# Mutating a minibinder against an LprI domain protein

The surface this minibinder covers is largely helical, with exposed leucines and isoleucines set among acidic and basic side chains. It belongs to the lysozyme inhibitor LprI N-terminal domain-containing protein. Every binding outcome here comes from evaluating a predicted structure, so neither structures nor outcomes are measured.

Target sequence: MKKIMAFILLSYSAAPFALQIDRNNLYSPAYTKCLDNAKGEHPSVMSCIEDEKILLRKMSLERLHDDIHDDEQTKLALKIKNMDSMWALFVREKCTVILELGGQRGEMLKGDCEVREEIERLRYIREIFIESEI

Starting binder: SSSEAFDDAMDRLDEILALDDPEEIVEELEDLLEEADEVVEGLRDDPELQEIAEKKKEEYKAKIEEELDPESRDFREAILLFQELFFWVTV

Co-folded model of the target and the binder:
Amino acid sequence: MKKIMAFILLSYSAAPFALQIDRNNLYSPAYTKCLDNAKGEHPSVMSCIEDEKILLRKMSLERLHDDIHDDEQTKLALKIKNMDSMWALFVREKCTVILELGGQRGEMLKGDCEVREEIERLRYIREIFIESEI
Amino acid sequence: SSSEAFDDAMDRLDEILALDDPEEIVEELEDLLEEADEVVEGLRDDPELQEIAEKKKEEYKAKIEEELDPESRDFREAILLFQELFFWVTV
Repeated sequence: MKKIMAFILLSYSAAPFALQIDRNNLYSPAYTKCLDNAKGEHPSVMSCIEDEKILLRKMSLERLHDDIHDDEQTKLALKIKNMDSMWALFVREKCTVILELGGQRGEMLKGDCEVREEIERLRYIREIFIESEI
Repeated sequence: SSSEAFDDAMDRLDEILALDDPEEIVEELEDLLEEADEVVEGLRDDPELQEIAEKKKEEYKAKIEEELDPESRDFREAILLFQELFFWVTV
């Protein structure tokens, strides 16, 4: 009984990101594969996070650039700008709270928080401009 | 218009990044940073946006002083931070 309980607890401890990372099936296949290859090691996980944030931010900016260049989009662009200022402040406060958990795990969870928020922001931007095209 | 200002800033950034000399690229990016200083100071009527823009500007400055390798993650992040800064202050 004691050996079985210890084995079960170790098994659950060995897969921390599987429960946290893909709760809503949001992550790209490339990001998921990067995290799987990282094996939970802090430098590798942080590398996956940093690369994915850069990619997501680039995709968001490219979408905004593609759609904002038209003067008819000025009112929409101003509203997105106002939303972004509030969103950036919120994400900073929300994800920095997680850093207070401390250590390498706190850093990885803060980074994961930021990736999730970047995914939601990109989805929101796409939703706005896809609907305006229809 | 805000859309034209953002497009103009991105076109200028593309021209800078197309330069052959890394030292000239950094010099031009530093010139853009000085222009961003003036824009951030102009945001005094929106203190929350000004604080965000100031933070982005500080991150951008630190990155361009650390790295000149265009293939590095730090350089790519610096460029993206600059593009994001101009999105917030011009669009």

The 91-residue binder initially meets the target mainly through helix 4. Each step mutates the baseline, the best design so far.

## Step 1: L80K/L81R

Binder L80, in helix 4, rests against target I54, R57 and K58, while its neighbor L81 makes no steady contact. Set against the baseline, the variant is a weaker predicted binder. It has no reliable pose, but lysine plausibly brings an unwelcome positive charge beside two basic residues.

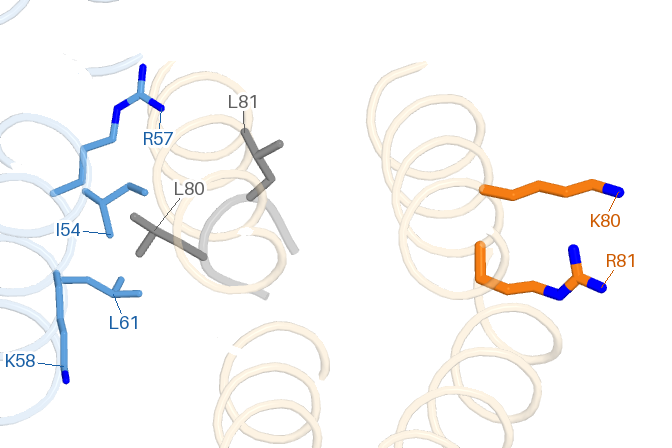
L80K/L81R overlaid on the earlier pose, with old side chains gray, new ones orange, and target I54, R57, K58 and L61 blue. In every panel, a dashed line is a polar contact in that particular model; a bond that most other predictions lack is treated as absent in the text.

## Step 2: E77L/L80Y

Binder E77 grazes target I54, a helical turn from where L80 meets the same residue. Given these mutations, the model expects diminished binding. The complex is uncertain; tyrosine may be too bulky for the leucine's place, although E77L could contribute.

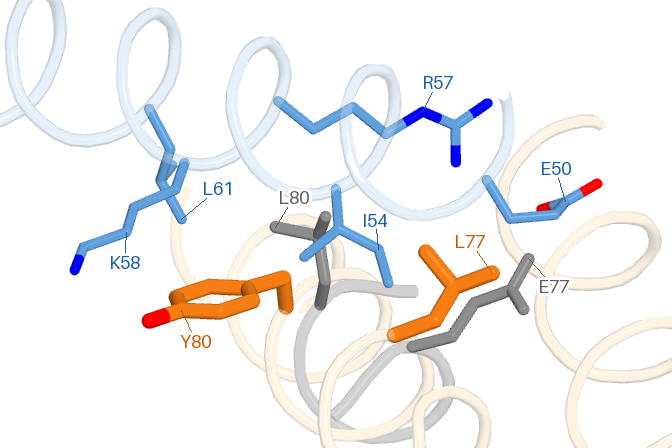
E77L/L80Y with target E50, I54, R57, K58 and L61.

## Step 3: D7N/L49V/L81P

Binder D7 in helix 1 brushes target H65, L49 in helix 3 lies against target K81, and L81 has no steady partner. The variant is predicted to leave the binder less able to bind. No dependable pose emerges. Proline, lacking a backbone amide hydrogen, may disrupt helix 4.

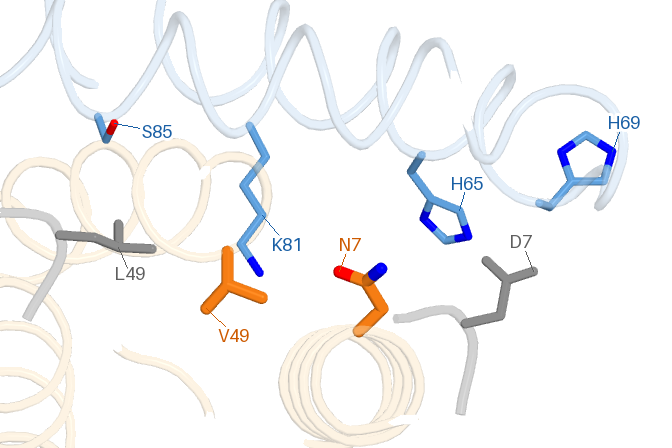
D7N and L49V overlaid on the earlier pose, with target H65, H69, K81 and S85.

## Step 4: D7R/E65R/W88P

Binder W88 forms a backbone hydrogen bond with target K81, D7 skims target H65, and E65 in helix 3 has no lasting contact. The computed result for binding is a loss relative to the baseline. The new contacts are unresolved, but proline both removes a large aromatic group and may distort the end of helix 4.

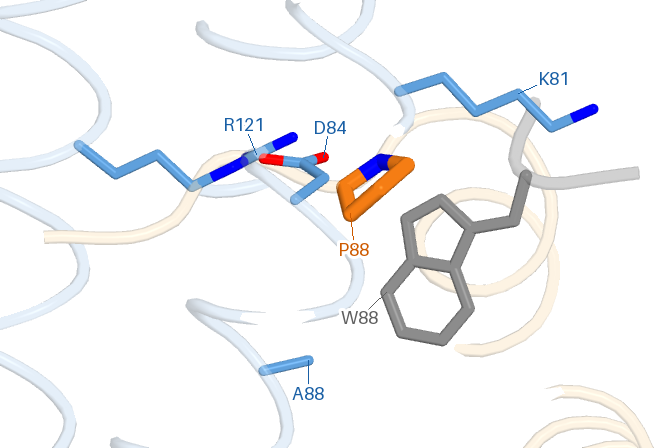
W88P overlaid on the earlier pose, with target K81, D84, A88 and R121.

## Step 5: S3H/K63E

Neither binder S3 in helix 1 nor K63 in helix 3 touches the target consistently. Relative to the baseline, these mutations make a better predicted binder, and both are carried forward.

The new residues also lack steady contacts, so they offer no direct explanation. The pose shifts, however: in helix 2, binder D37 gains a salt bridge to target K81, and R44 settles against target L78. Binder K56 leaves the like-charged target R57, while F6 loses its packing with target H65 and W88 its backbone hydrogen bond. Engaging helix 2 may outweigh those losses.

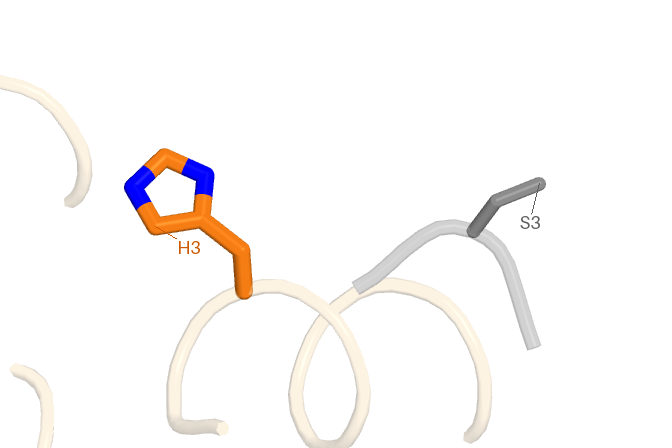
S3H with the old binder overlaid on the new pose and no target residue near enough to draw.

## Step 6: L33Q/R73L/V91I

Binder R73 in helix 4 hydrogen-bonds to target S47, forms salt bridges with E50 and D51, and lies against I54. Binder L33 makes a backbone hydrogen bond with target K81, and the terminal V91 touches target I68. With these mutations, predicted affinity falls sharply. No pose is trustworthy, but leucine cannot hydrogen-bond to the polar patch, which may explain part of the loss.

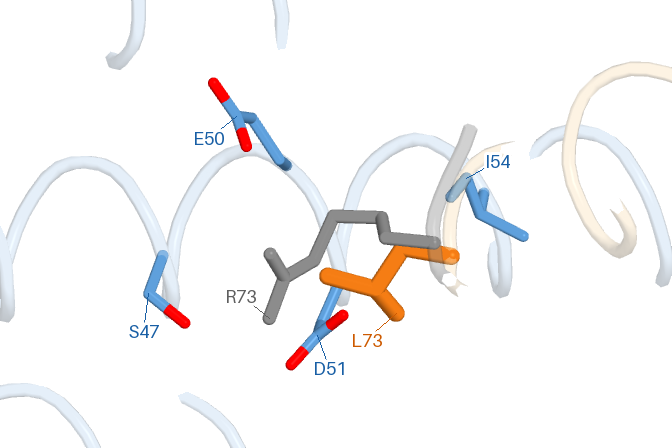
R73L overlaid on the earlier pose, with target S47, E50, D51 and I54.

## Step 7: E30V/R73E

Binder E30 in helix 2 pairs with target R57, as R73 does with target E50 and D51. Against the baseline, this variant is a much weaker predicted binder and cannot be placed reliably. Glutamate at 73 probably repels the acidic pair, and valine cannot keep the salt bridge at 30.

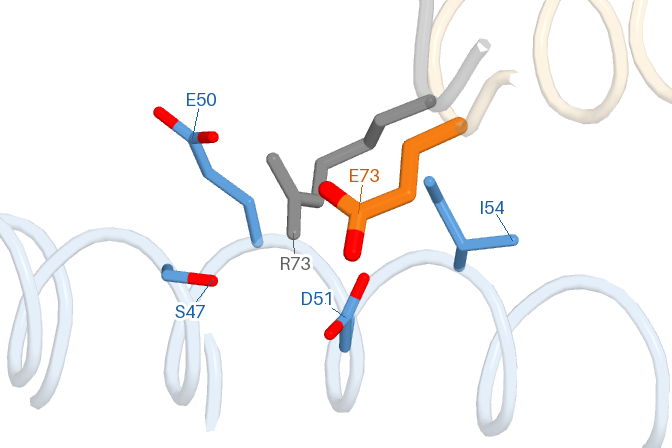
R73E overlaid on the earlier pose, with target S47, E50, D51 and I54.

## Step 8: E30F/E84Y

Binder E30 and E84 both form salt bridges with target R57, and E84 also touches target L61. The model expects greatly diminished binding. Although the geometry is uncertain, two neutral aromatic side chains would deprive R57 of these acidic partners, a likely cost.

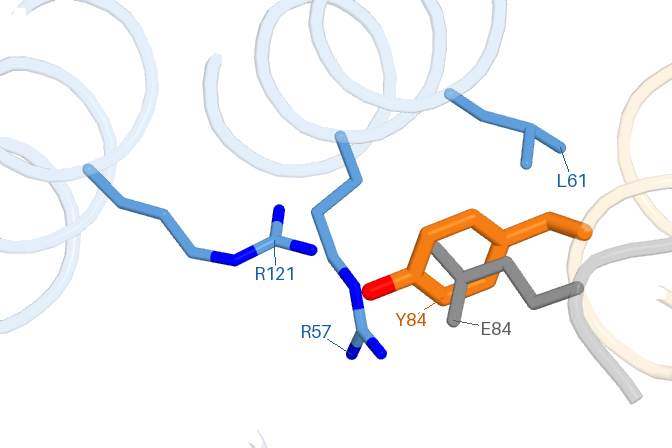
E84Y overlaid on the earlier pose, with target R57, L61 and R121.

## Step 9: E34D/L80E

Binder E34 in helix 2 pairs with target R92, while L80 covers target I54, R57 and K58. The variant is predicted to be less able to bind, and its pose is unsettled. Either charge at 80 has now accompanied a loss, suggesting that this site favors nonpolar packing against isoleucine and the carbon stems of the basic residues.

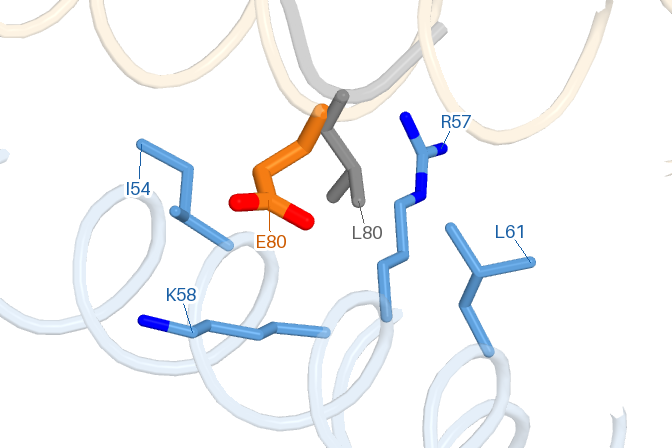
L80E with target I54, R57, K58 and L61.

## Step 10: D37Q/E77Y/T90S

Binder D37 pairs with target K81 and hydrogen-bonds to S85, E77 rests on target I54, and T90 has no steady contact. The computed result is a gain in binding, and the variant becomes the baseline.

Q37 lies against target K81 and N82 and hydrogen-bonds to the backbone of L78 and N82. Y77 spans target I54 and R57, while S90 still lacks a partner. Glutamine's reach and donor amide may help, as may tyrosine's broad ring, but their contributions cannot be separated.

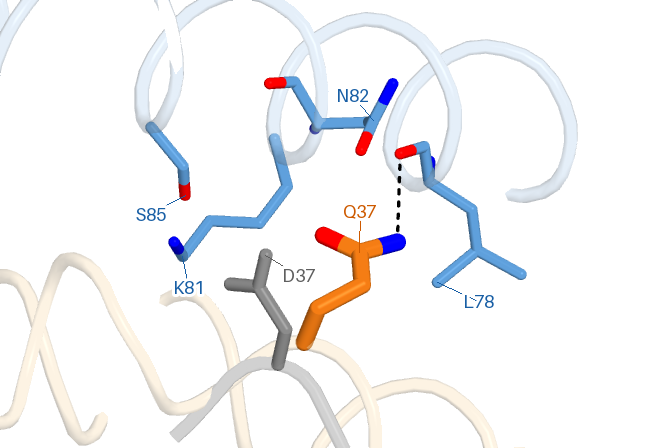
D37Q with target L78, K81, N82 and S85.

## Step 11: E34M/R73Q

Binder E34 now touches target S85 and L89 as well as pairing with R92, and R73 retains its salt bridges to target E50 and D51. These mutations make a far better predicted binder, which becomes the baseline.

M34 keeps a backbone hydrogen bond with target S85 and covers A88 and L89. Q73 hydrogen-bonds to target D51 and to both the side chain and backbone of S47. Nonpolar packing and neutral hydrogen bonds apparently outweigh the lost salt bridges, perhaps because uncharged groups shed water more cheaply.

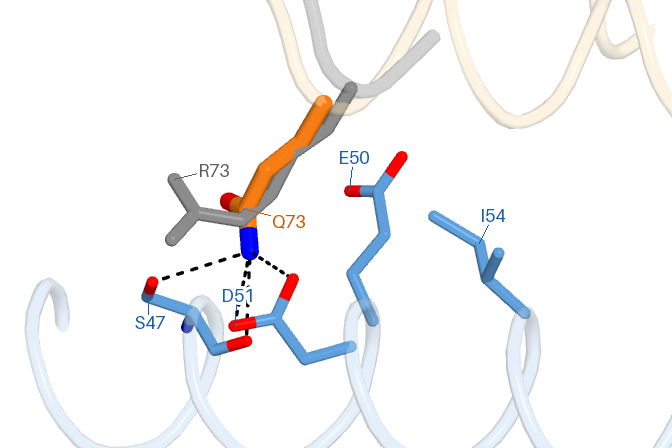
R73Q with target S47, E50, D51 and I54.

## Step 12: Q37D/Q83M/W88A

Binder Q37 meets target K81 and N82, Q83 in helix 4 grazes target L61, and W88 now nestles among target L64, A77, I80 and K81. Predicted affinity falls steeply, leaving no reliable pose. Alanine probably leaves the tryptophan's hydrophobic site unfilled, and aspartate cannot donate glutamine's hydrogen bond.

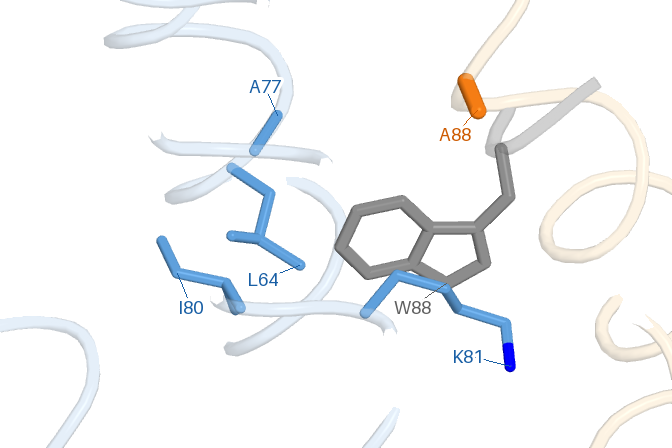
W88A overlaid on the earlier pose, with target L64, A77, I80 and K81.

## Step 13: E35L/W88A

Binder E35 in helix 2 has no steady contact, whereas W88 occupies that hydrophobic site. Against the baseline, the variant is a far weaker predicted binder. Its placement is uncertain, but a second large loss involving W88A points toward the missing ring.

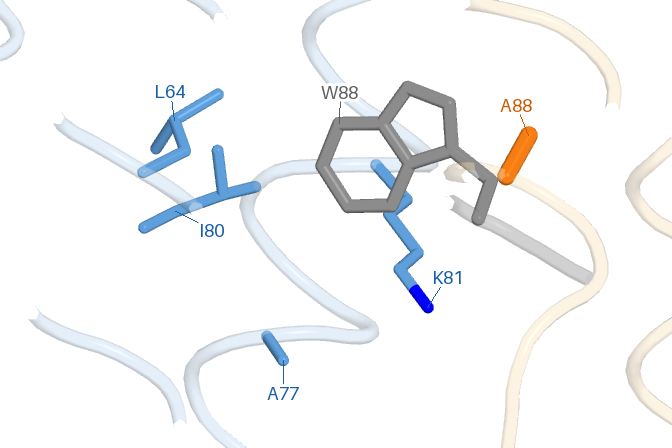
W88A with target L64, A77, I80 and K81.

## Step 14: D7R/Q83M

Binder D7 now has no steady partner, and Q83 only brushes target L61. The model expects strongly diminished binding. R7 gains no contact and M83 remains marginal, so the contacts do not explain the result.

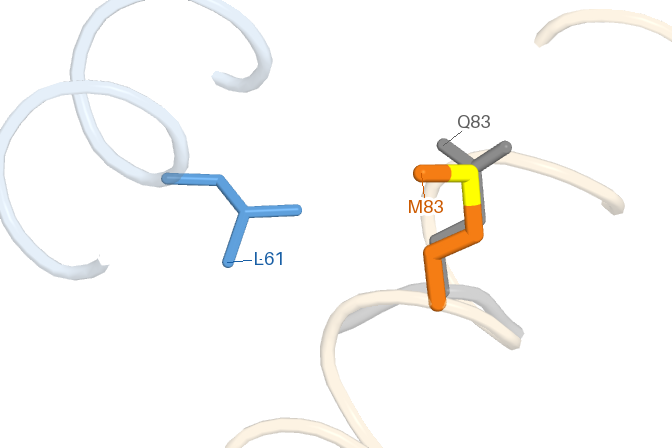
Q83M with target L61.

## Step 15: H3S/Q83M

Binder H3, which lacks a steady contact, reverts to serine, alongside the same mutation near target L61. The variant is predicted to be much less able to bind. S3 finds no partner, M83 skims L61, and binder Q73 loses its packing against target S47, a small change for so large a loss.

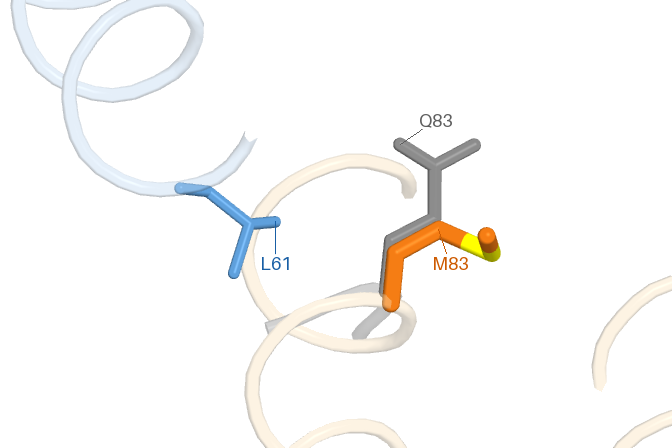
Q83M beside target L61.

## Step 16: H3S/D7R/Q83M

Of these binder residues, only Q83 reaches the target, lightly touching L61. With the mutations combined, predicted affinity falls sharply. Contacts change as in step 15 and again give no clear reason. Q83M, common to steps 14 through 16, is the leading suspect, although it is never tested alone.

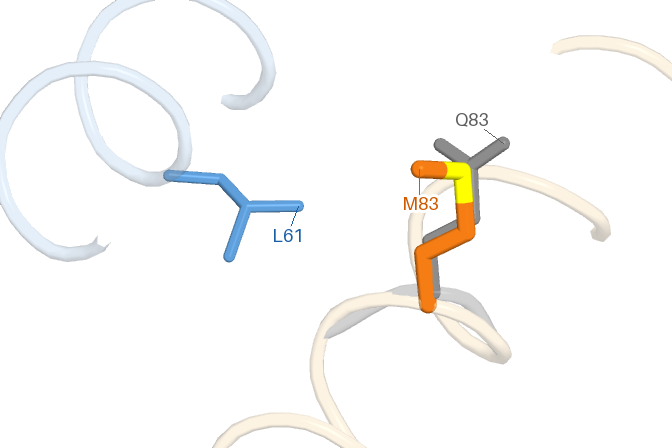
Q83M next to target L61.

## What the target wants from a binder

The best design comes from step 11. It carries S3H/E34M/D37Q/K63E/R73Q/E77Y/T90S and is predicted to bind far better than the start.

Final binder: SSHEAFDDAMDRLDEILALDDPEEIVEELEDLLMEAQEVVEGLRDDPELQEIAEKKKEEYKAEIEEELDPESQDFRYAILLFQELFFWVSV

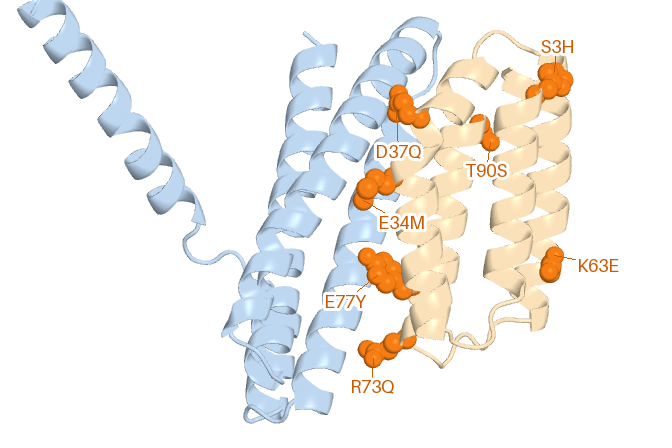
The final complex, with the target pale blue, the binder pale orange, and side chains that differ from the start as orange spheres.

The predictions favor an interface shared by helices 2 and 4. Along helix 4, they favor tyrosine at 77 and leucine at 80 around target I54, and tryptophan at 88 against target L64, A77 and I80. Binder F87, never mutated, extends this nonpolar strip over target L61 and I68. The favored polar residues are glutamine at 73 for target S47 and D51, and glutamate at 84 for target R57 and R121. On helix 2, methionine at 34 suits target A88 and L89, and glutamine at 37 reaches the backbone of target N82.

The predictions disfavor proline in helix 4, charge or tyrosine at 80, leucine or glutamate at 73, aromatic replacements at 30 and 84, alanine at 88, and probably methionine at 83. Because every step combines mutations, each preference remains an inference.